The target is the protein with UniProt accession O13629.

Target sequence: MLEAVTNPKSSLATFSKQLNGLLQAKVVVCKSVNPYFNLALENYLYENSTAKHCLLLYTNSPSVIIGRNQNPWVEANVKLCRDNFVNIIRRKSGGGTVFHDFGNLNYSVLMNREEFSHTENASIMIQALRNLGVHARLNQRHDIVLAQSQRKISGSAYKISRNRCYHHGTMLLNSDLEGVREYLRSPSTGILSKGVSSTRSPVSNTKLLKAEFIKQVISCFLLHKSHSTTTKPLSKPRASSKRLYDIEPKSVITLEQNDLLGVPSILKAVNELQSWEWTFGQTPSFKQHLESTELSVSMDISVVHGRLEKVIFSTPNATLEHELSSIPWTGLCYESGFANTFLISGIHSKEAISILKWISDSI

Starting binder: DPEEKARELLEKASELMRQGDYDEAVRMLQDAIQTARDIGDKEMQAVALAALGLAYSRLGDLQRAMDYLEQAIRVAEQTNDEALIEDIKYILEFVKKEQ

Predicted complex (target, then binder):
Amino acid sequence: MLEAVTNPKSSLATFSKQLNGLLQAKVVVCKSVNPYFNLALENYLYENSTAKHCLLLYTNSPSVIIGRNQNPWVEANVKLCRDNFVNIIRRKSGGGTVFHDFGNLNYSVLMNREEFSHTENASIMIQALRNLGVHARLNQRHDIVLAQSQRKISGSAYKISRNRCYHHGTMLLNSDLEGVREYLRSPSTGILSKGVSSTRSPVSNTKLLKAEFIKQVISCFLLHKSHSTTTKPLSKPRASSKRLYDIEPKSVITLEQNDLLGVPSILKAVNELQSWEWTFGQTPSFKQHLESTELSVSMDISVVHGRLEKVIFSTPNATLEHELSSIPWTGLCYESGFANTFLISGIHSKEAISILKWISDSI
Amino acid sequence: DPEEKARELLEKASELMRQGDYDEAVRMLQDAIQTARDIGDKEMQAVALAALGLAYSRLGDLQRAMDYLEQAIRVAEQTNDEALIEDIKYILEFVKKEQ
């Protein structure tokens, strides 16, 4: 009752109790696969949770998740993602690009800043893996790798503010590793980006059942945090019944998206994460250089907030150069086929039309 | 003046397309198509239909995008403007490759 998530019939008092229980929970298991909701929930708990440590567990439908300061046109095949209904989402934390699908589990530990440790949460995950027969270790980059093959099974990133932080990561259970390569292979050329680049590593699946891994992660997390907060030596029970199942289960909440439909700040965050202005418009400024020897032209593009700022053509034909430069490029969204709108104006020379088609084929 | 109205609708739609406001562009393009049809301007009708196809492509509705681009080609063929026909056919093939 007090810590359980319920489906209330629209009592304001009942909703307030549910929300207060959520903000005090030590573990939240979210059943939603909506990546926008799940990331919004993570930020909501980061800002509002009163628990000293909170573990959030969730799975996303197929999604490319880029870091706060990355360039999506460098890190992913944006067109392929759109055409296959793969979400592209900019997260609030730094670091590199990852792919999420139904075969991985995401974990996030929210904590006070003074509690932050690069290794402590990874050791909890490694212990959960070991309890299920998977032998893993932390490497020099703070990735979790299989001990035998050295293949990466978990990457992580973090966000730190003055008072709070979170450490979050992915655990590859049964992900589509071939699909990962295709969605993360950018077809773009000539981009000079100020954005953070991903460091790629060989990956593997653990092949664990998600439900069993969730149980172990929760148990290891609660046990570990229990020991670190007590100054008294823990007595081992004679019956040894104090293992995973003796930890207070009321502090574990299972949550569905519908339980939080009435929280305005979560709805606002979902809308922001879905916006073009966040995902693409927050891209660090970049430049792109393209050349065509066949058309004897080169093109230099400056992109700011995901929109064309400046476009410069170089060609021996000064009349053509002037014609191309008179096109109103500034302010146009940087996206596949942005030049196509100019093909139907009917005011361009045959040479300019050929170059517009080349631009559309190249970006 | 119906001709001026149609040009204004196309200009507004072009600005909306540049800003990424594709839903509102669709509404203006639908009005532009009807106005162009009313005044018998086949080139303007074809251009407005092609722009509508582009807007639906940006919205991710590739089937409607292709349908409107095919309509644009049929109307453009009534003008005998071979460059316009070729350019709309190029756009249709570009949209098909996005599948």
């Amino acid at each position: 009752m007090l810590e359980a998530v319920t489906n209330p019939k629209s009592s304001l008092a009942t909703f307030s109790k549910q929300l207060n229980g959520l903000l005090q929970a030590k573990v939240v298991v979210c059943k939603s696969v909506n990546p926008y909701f799940n990331l919004a929930l993570e930020n909501y708990l980061y800002e509002n949770s009163t628990a000293k440590h909170c573990l959030l567990l969730y799975t996303n439908s197929p999604s490319v998740i880029i870091g706060r300061n990355q360039n999506p046109w460098v890190e992913a095949n944006v067109k392929l993602c759109r055409d296959n209904f793969v979400n592209i989402i900019r997260r609030k934390s730094g670091g590199g690009t990852v792919f999420h699908d139904f075969g991985n589990l995401n974990y996030s530990v929210l904590m006070n800043r003074e509690e932050f440790s690069h290794t402590e949460n990874a050791s909890i995950m490694i212990q959960a893996l070991r309890n299920l027969g998977v032998h893993a270790r932390l490497n020099q980059r703070h990735d979790i790798v299989l001990a035998q093959s050295q293949r990466k099974i978990s990457g992580s990133a973090y966000k730190i503010s003055r008072n709070r932080c979170y450490h979050h990561g992915t655990m590859l259970l049964n992900s589509d590793l071939e699909g990962v390569r295709e969605y993360l292979r950018s077809p773009s050329t000539g981009i000079l980006s100020k954005g953070v680049s991903s460091t790629r590593s060989p990956v593997s699946n653990t092949k664990l059942l998600k439900a069993e891994f969730i149980k172990q992660v929760i148990s290891c997390f609660l046990l570990h945090k229990s020991h670190s907060t007590t100054t008294k030596p823990l007595s081992k029970p004679r019956a040894s019944s104090k293992r995973l199942y003796d930890i207070e289960p009321k502090s574990v909440i299972t949550l569905e998206q519908n339980d939080l439909l009435g929280v305005p700040s979560i709805l606002k965050a979902v809308n922001e994460l879905q916006s073009w202005e966040w995902t693409f418009g927050q891209t660090p400024s970049f430049k792109q250089h393209l050349e065509s020897t066949e058309l004897s032209v080169s093109m230099d593009i400056s992109v700011v907030h995901g929109r064309l700022e400046k476009v410069i053509f170089s060609t021996p034909n000064a009349t053509l150069e002037h014609e191309l430069s008179s096109i109103p490029w500034t302010g146009l969204c940087y996206e596949s086929g942005f030049a196509n709108t100019f093909l139907i104006s009917g005011i361009h020379s045959k040479e300019a039309i050929s170059i517009l088609k080349w631009i559309s084929d190249s970006i | 003046d119906p001709e001026e109205k149609a040009r204004e609708l196309l200009e507004k739609a072009s600005e909306l397309m540049r800003q990424g406001d594709y839903d509102e562009a669709v509404r203006m393009l639908q009005d532009a198509i009807q106005t162009a049809r009313d005044i018998g301007d086949k080139e303007m009708q074809a251009v407005a239909l092609a722009a509508l196809g582009l807007a639906y492509s940006r919205l991710g509705d590739l089937q409607r995008a292709m349908d409107y681009l095919e309509q644009a080609i049929r109307v453009a063929e009534q003008t005998n403007d071979e460059a316009l026909i070729e350019d709309i056919k190029y756009i249709l093939e570009f949209v098909k490759k996005e599948q």

The structures here are modelled, so read every binding effect as a prediction rather than a measurement.

The first variant is Asp87Ile, in the binder's fifth helix, where the aspartate forms a salt bridge with target Lys357. Under this variant, the predicted interaction is essentially unaffected, so the parent sequence stays. Ile87 lies against target Leu343, Ile344 and Ile353, and binder Arg18, Leu54 and Ile91 pick up extra packing. The new nonpolar contacts may roughly pay for the lost charge pair.

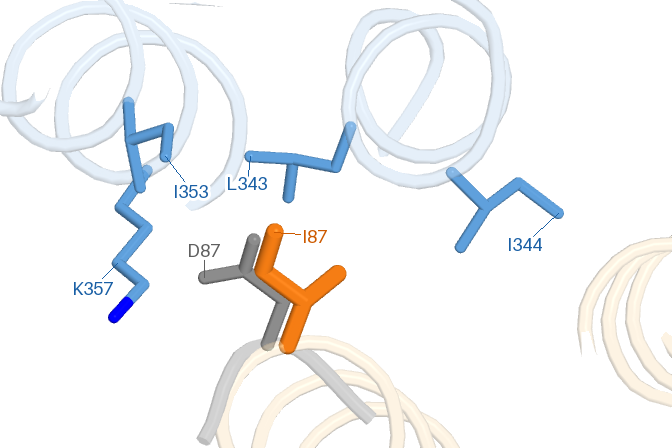
Asp87Ile, with the old side chain in gray, the new one in orange, and target Leu343, Ile344, Ile353 and Lys357 in blue. Each close-up shows one of several predicted models, with close polar atoms joined by dashes; the discussion ignores those that don't recur across predictions.

Asp87Thr replaces the same salt-bridging aspartate with a small, uncharged polar residue. After this mutation, the binder is expected to bind much as before, and the parent is unchanged. Thr87 contacts target Leu343, which suggests another even trade of charge for packing.

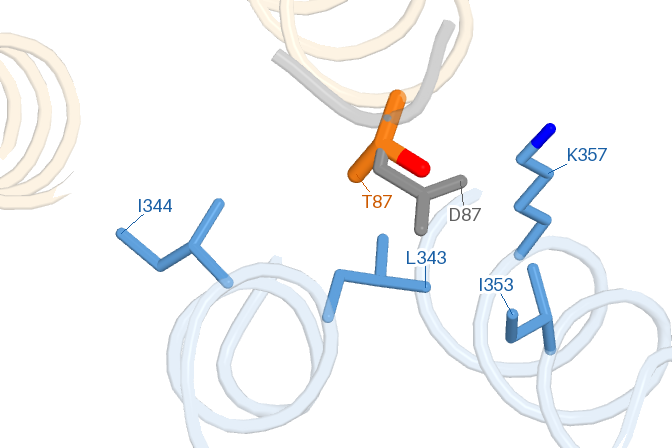
Asp87Thr beside target Leu343, Ile344, Ile353 and Lys357.

Asp87Val swaps the partner of target Lys357 for a side chain shaped like threonine, with a methyl in place of the hydroxyl. The target is predicted to be bound better than by the parent, and Val87 carries forward. Valine meets target Leu343, while binder Arg18 and Leu54 reach target Phe342 and Ile344, respectively. The threonine variant has those contacts too, so they don't explain the difference. Perhaps this spot prefers something both compact and fully nonpolar.

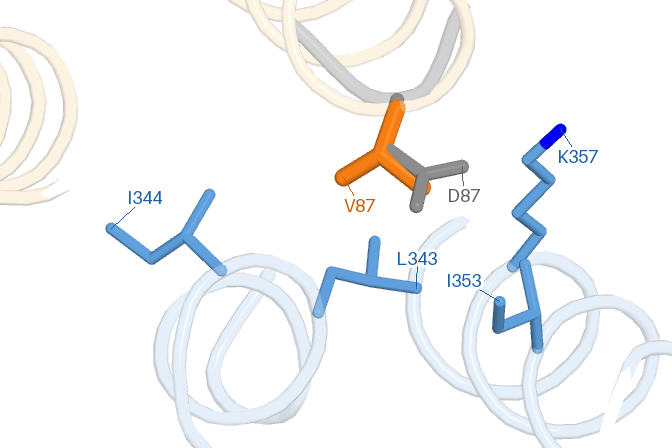
Asp87Val with target Leu343, Ile344, Ile353 and Lys357.

Tyr90Gly removes a fifth-helix ring that rests on target Leu343, Lys357 and Asp361, hydrogen bonding to Asp361 and the Lys357 backbone. Bottom line: far poorer predicted binding, so Tyr90 stays. The model gives no reliable placement for this binder. Besides losing the side chain, the mutation may loosen the helix, since glycine makes a backbone much more flexible.

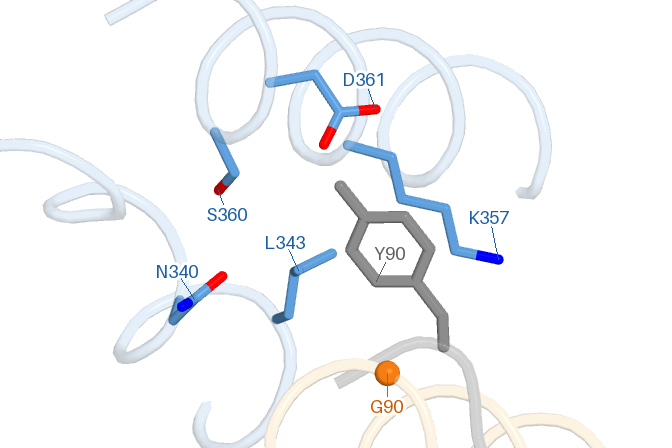
Tyr90Gly near target Leu343, Lys357, Ser360 and Asp361.

In the binder's first helix, Arg18Leu changes a residue that lies against target Pro328, Leu332 and Phe342. Under this variant, interaction is predicted to be disfavoured, and the parent keeps arginine. Leucine holds on to Leu332 and Phe342 and adds target Thr341, but loses Pro328. Arginine's longer reach and polar tip may suit this target loop better.

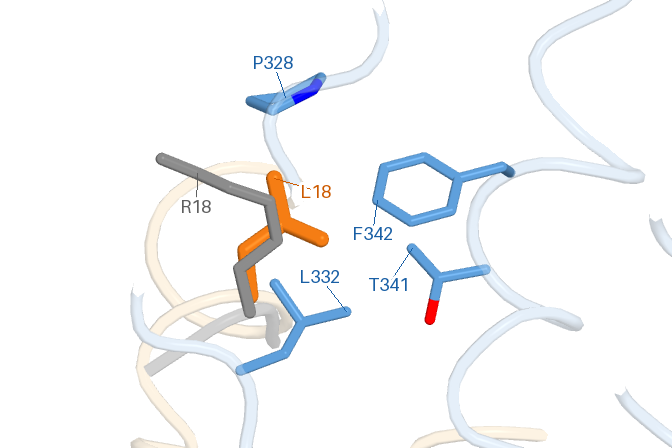
Arg18Leu among target Pro328, Leu332, Thr341 and Phe342.

Ala83His enlarges a fifth-helix residue that has no consistent contact with the target. After this mutation, the binder is predicted to bind more loosely, so the variant is dropped. His83 reaches target Ile353, but binder Arg18 trades its packing on target Pro328 and Phe342 for backbone hydrogen bonds, and binder Arg58 loses its salt bridge to target Glu335. Fitting a polar ring against Ile353 may shift the binder at a cost elsewhere.

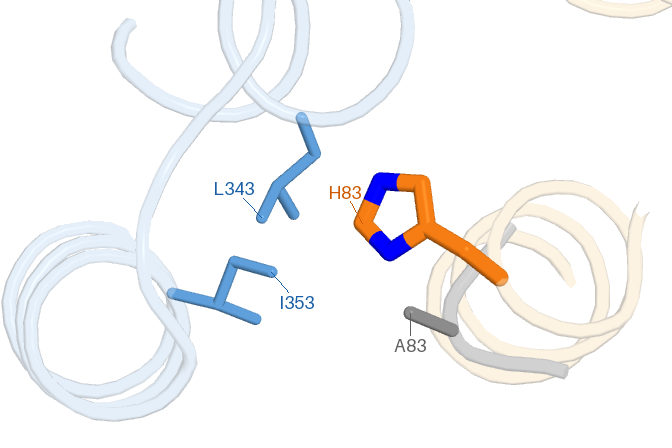
Ala83His next to target Leu343 and Ile353.

Ala83Ile puts a branched hydrocarbon in place of that same alanine. Following this mutation, the target is expected to be bound better than by the parent, and Ile83 is kept. It only grazes target Ile353, while binder Arg18 gains a hydrogen bond to the backbone of target Thr330 and leaves Phe342. A nonpolar neighbour plausibly suits Ile353, though such light contact is a thin explanation.

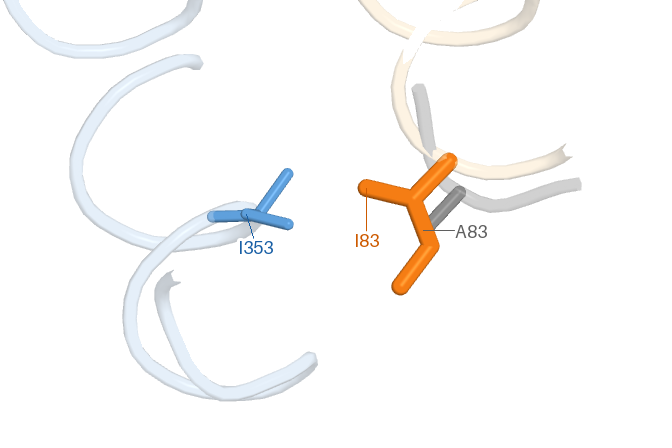
Ala83Ile next to target Ile353.

Arg18Phe/Val47Phe/Phe94Ile alters the binder's first, third and fifth helices together. In the parent, Arg18 hydrogen bonds to the target backbone at Pro328 and Thr330 and leans on Leu332, Val47 brushes target Ile344, and Phe94 covers target Lys79, Gly337 and Ser360. The upshot is much poorer predicted binding, and none of these mutations is retained. With no trustworthy pose, there are no new contacts to interpret. Lost hydrogen bonds, crowding at position 47 or the missing ring at 94 could each contribute.

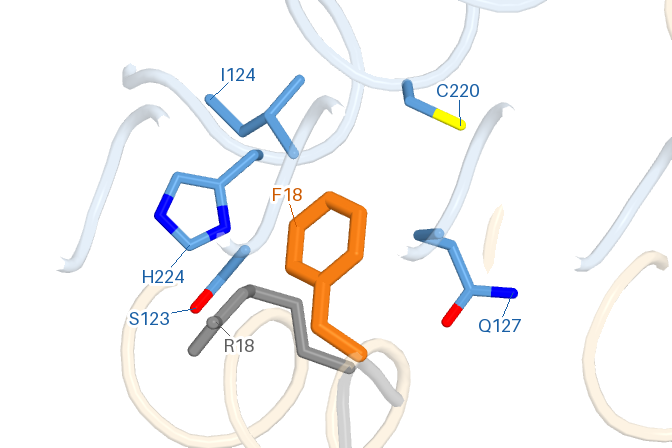
Arg18Phe, with the old binder superimposed on the new pose, near target Ser123, Ile124, Gln127, Cys220 and His224.

Ser14Phe/Ser57Glu/Ile91Leu involves the same three helices. Ser14 has no regular partner, Ser57 skims target Arg82, and Ile91 sits on target Asn340 and Leu343. Under this variant, interaction is predicted to be favoured, and all three mutations join the parent sequence. Phe14 lies over target Ile344 and Ser345, Glu57 forms a salt bridge with Arg82, and Leu91 keeps only Asn340. Binder Met17 now meets target Thr341, and binder Arg18 exchanges its loop hydrogen bonds for target Phe342. The added aromatic surface and charge pair are both plausible contributors, but neither is tested alone.

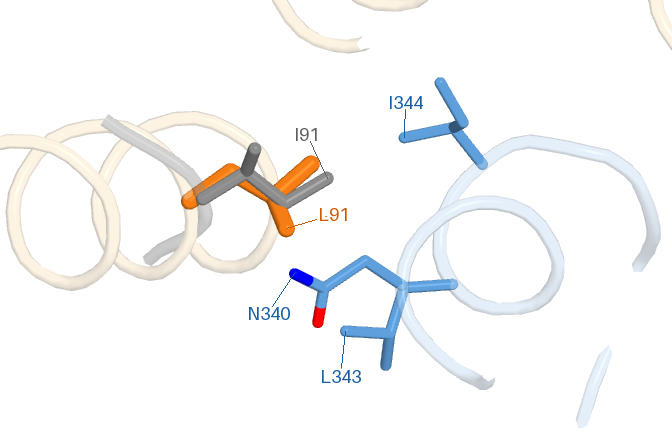
Ile91Leu with target Asn340, Leu343 and Ile344.

Phe94Asn puts a small amide where the binder's ring now touches target Gly337 and Ser360. After this mutation, the binder is expected to hold on more loosely, and the parent stands. Asn94 makes only glancing contact with target Ser360 and Asp361. Binder Glu57 gains a salt bridge to target Lys79, but binder Arg58 loses its own to Glu335. Asparagine is probably too small and polar to cover this patch.

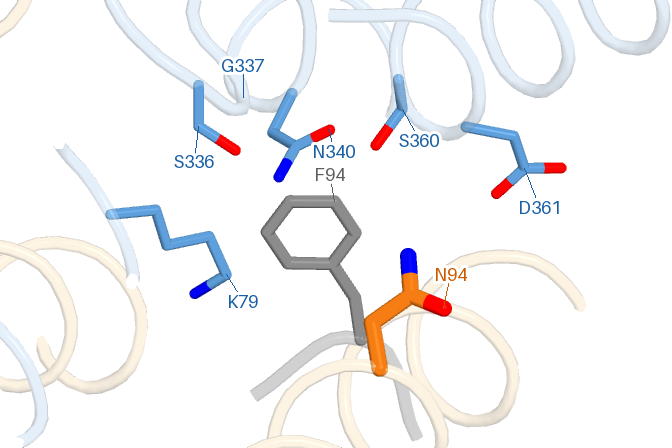
Phe94Asn near target Lys79, Gly337, Ser360 and Asp361.

Phe94His keeps a ring at the position facing target Gly337 and Ser360, though a smaller, more polar one. Following this change, the target is predicted to be bound worse than by the parent, so histidine is not adopted. His94 hydrogen bonds to Ser360 but no longer covers Gly337, which binder Arg58 contacts instead. The hydrogen bond apparently cannot replace the lost packing.

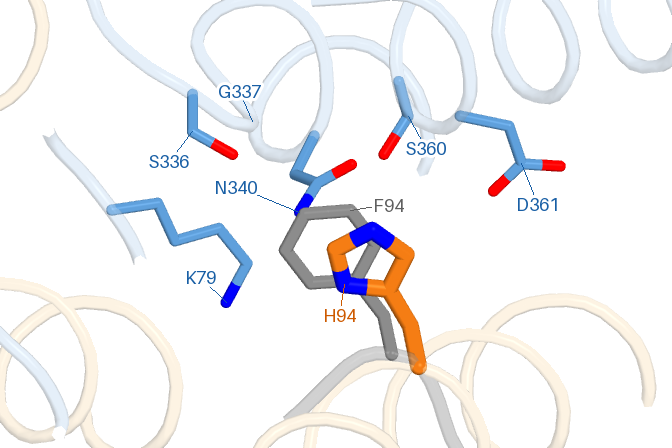
Phe94His near target Ser336, Gly337, Asn340 and Ser360.

Phe94Trp presents a larger ring system to the same Gly337 and Ser360 patch. Bottom line: slightly improved predicted binding, and Trp94 enters the parent. The indole keeps both contacts, extends to target Lys79 and Ser336, and hydrogen bonds to the Ser360 backbone. Taken with asparagine and histidine, this suggests that a polar group is useful here when it comes with broad aromatic coverage.

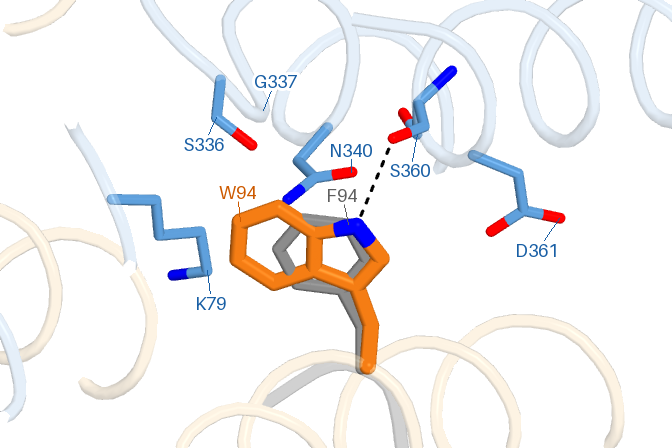
Phe94Trp with target Lys79, Ser336, Gly337 and Ser360.

Leu62Lys adds a positive charge in the binder's fourth helix, where leucine rests against target Asp83. Under this variant, the modelled interaction is about the same, and Leu62 remains. Lys62 hardly reaches Asp83 and forms no salt bridge. A flexible, presumably solvated lysine may gain little from simply being near an acid.

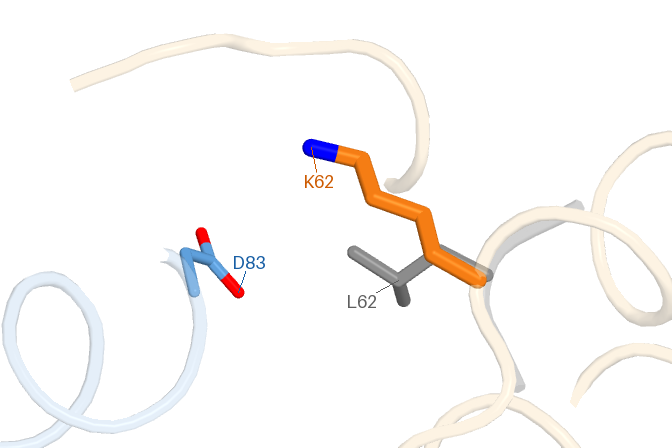
Leu62Lys beside target Asp83.

Tyr90Ser/Glu98Asn shortens two fifth-helix residues. Tyr90 spans target Leu343, Lys357, Ser360 and Asp361 with its hydrogen bonds intact, while Glu98 pairs with target Lys79 but sits close to the like-charged Asp83. After both mutations, the binder is predicted to bind much as before, and the parent is retained. Ser90 touches only Lys357, and Asn98 only Lys79. The tyrosine's contacts therefore look dispensable in this background, which hints that glycine's effect comes largely from the backbone, although the two variants have different parents.

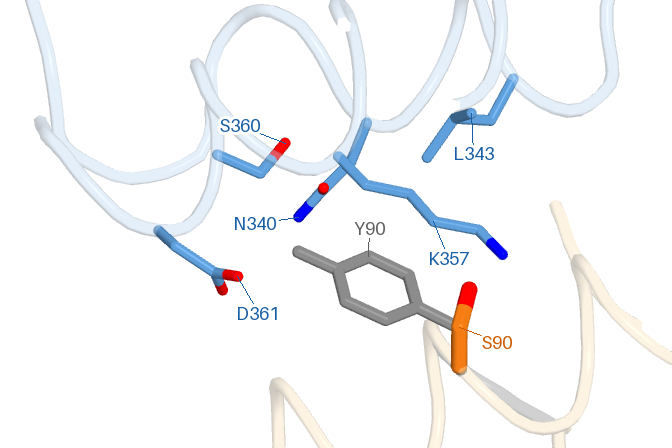
Tyr90Ser near target Leu343, Lys357, Ser360 and Asp361.

Glu98Asn alone removes the binder's charge beside target Lys79 and Asp83. Following this mutation, the target is expected to be bound about as well as by the parent, which keeps Glu98. Asn98 contacts and hydrogen bonds to Lys79, while binder Trp94 loses touch with that lysine. Giving up an attraction and a repulsion together may cancel out. This also makes it unlikely that Asn98 hides a large penalty from Ser90.

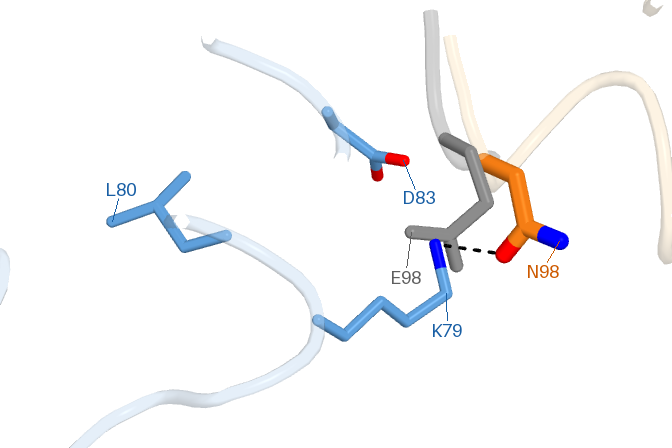
Glu98Asn with target Lys79, Leu80 and Asp83.

The best design overall carries Ser14Phe/Ser57Glu/Ala83Ile/Asp87Val/Ile91Leu/Phe94Trp and is predicted to bind far better than the starting binder.

Final sequence: DPEEKARELLEKAFELMRQGDYDEAVRMLQDAIQTARDIGDKEMQAVALAALGLAYERLGDLQRAMDYLEQAIRVAEQTNDEILIEVIKYLLEWVKKEQ

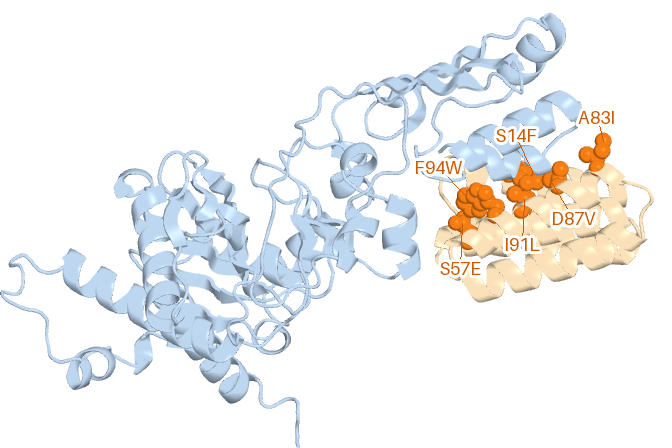
The whole final complex, with the target in pale blue, the binder in pale orange and the side chains that differ from the start as orange spheres.

For this target, the predictions favour nonpolar coverage of its Asn340 to Ile344 stretch, supplied by binder Phe14, Met17, Ala50, Leu54, Val87 and Leu91. Compact valine does best among the residues tried at 87, and isoleucine does best at 83, near target Ile353. Position 94 prefers a large aromatic over target Gly337 and Ser360, with tryptophan slightly ahead of phenylalanine.

Around that core, the favoured design keeps a long arginine at 18 against the target's Pro328 to Leu332 loop. It also pairs binder Glu57, Arg58 and Glu86 with target Arg82, Glu335 and Lys357, respectively, though none of those salt bridges is tested separately, and Phe14, Glu57 and Leu91 are supported only as a set. Lysine at 62, serine at 90 and asparagine at 98 are tolerated without predicted gain. The predictions argue against glycine at 90, leucine at 18, histidine at 83, smaller polar residues at 94, and the Arg18Phe/Val47Phe/Phe94Ile combination.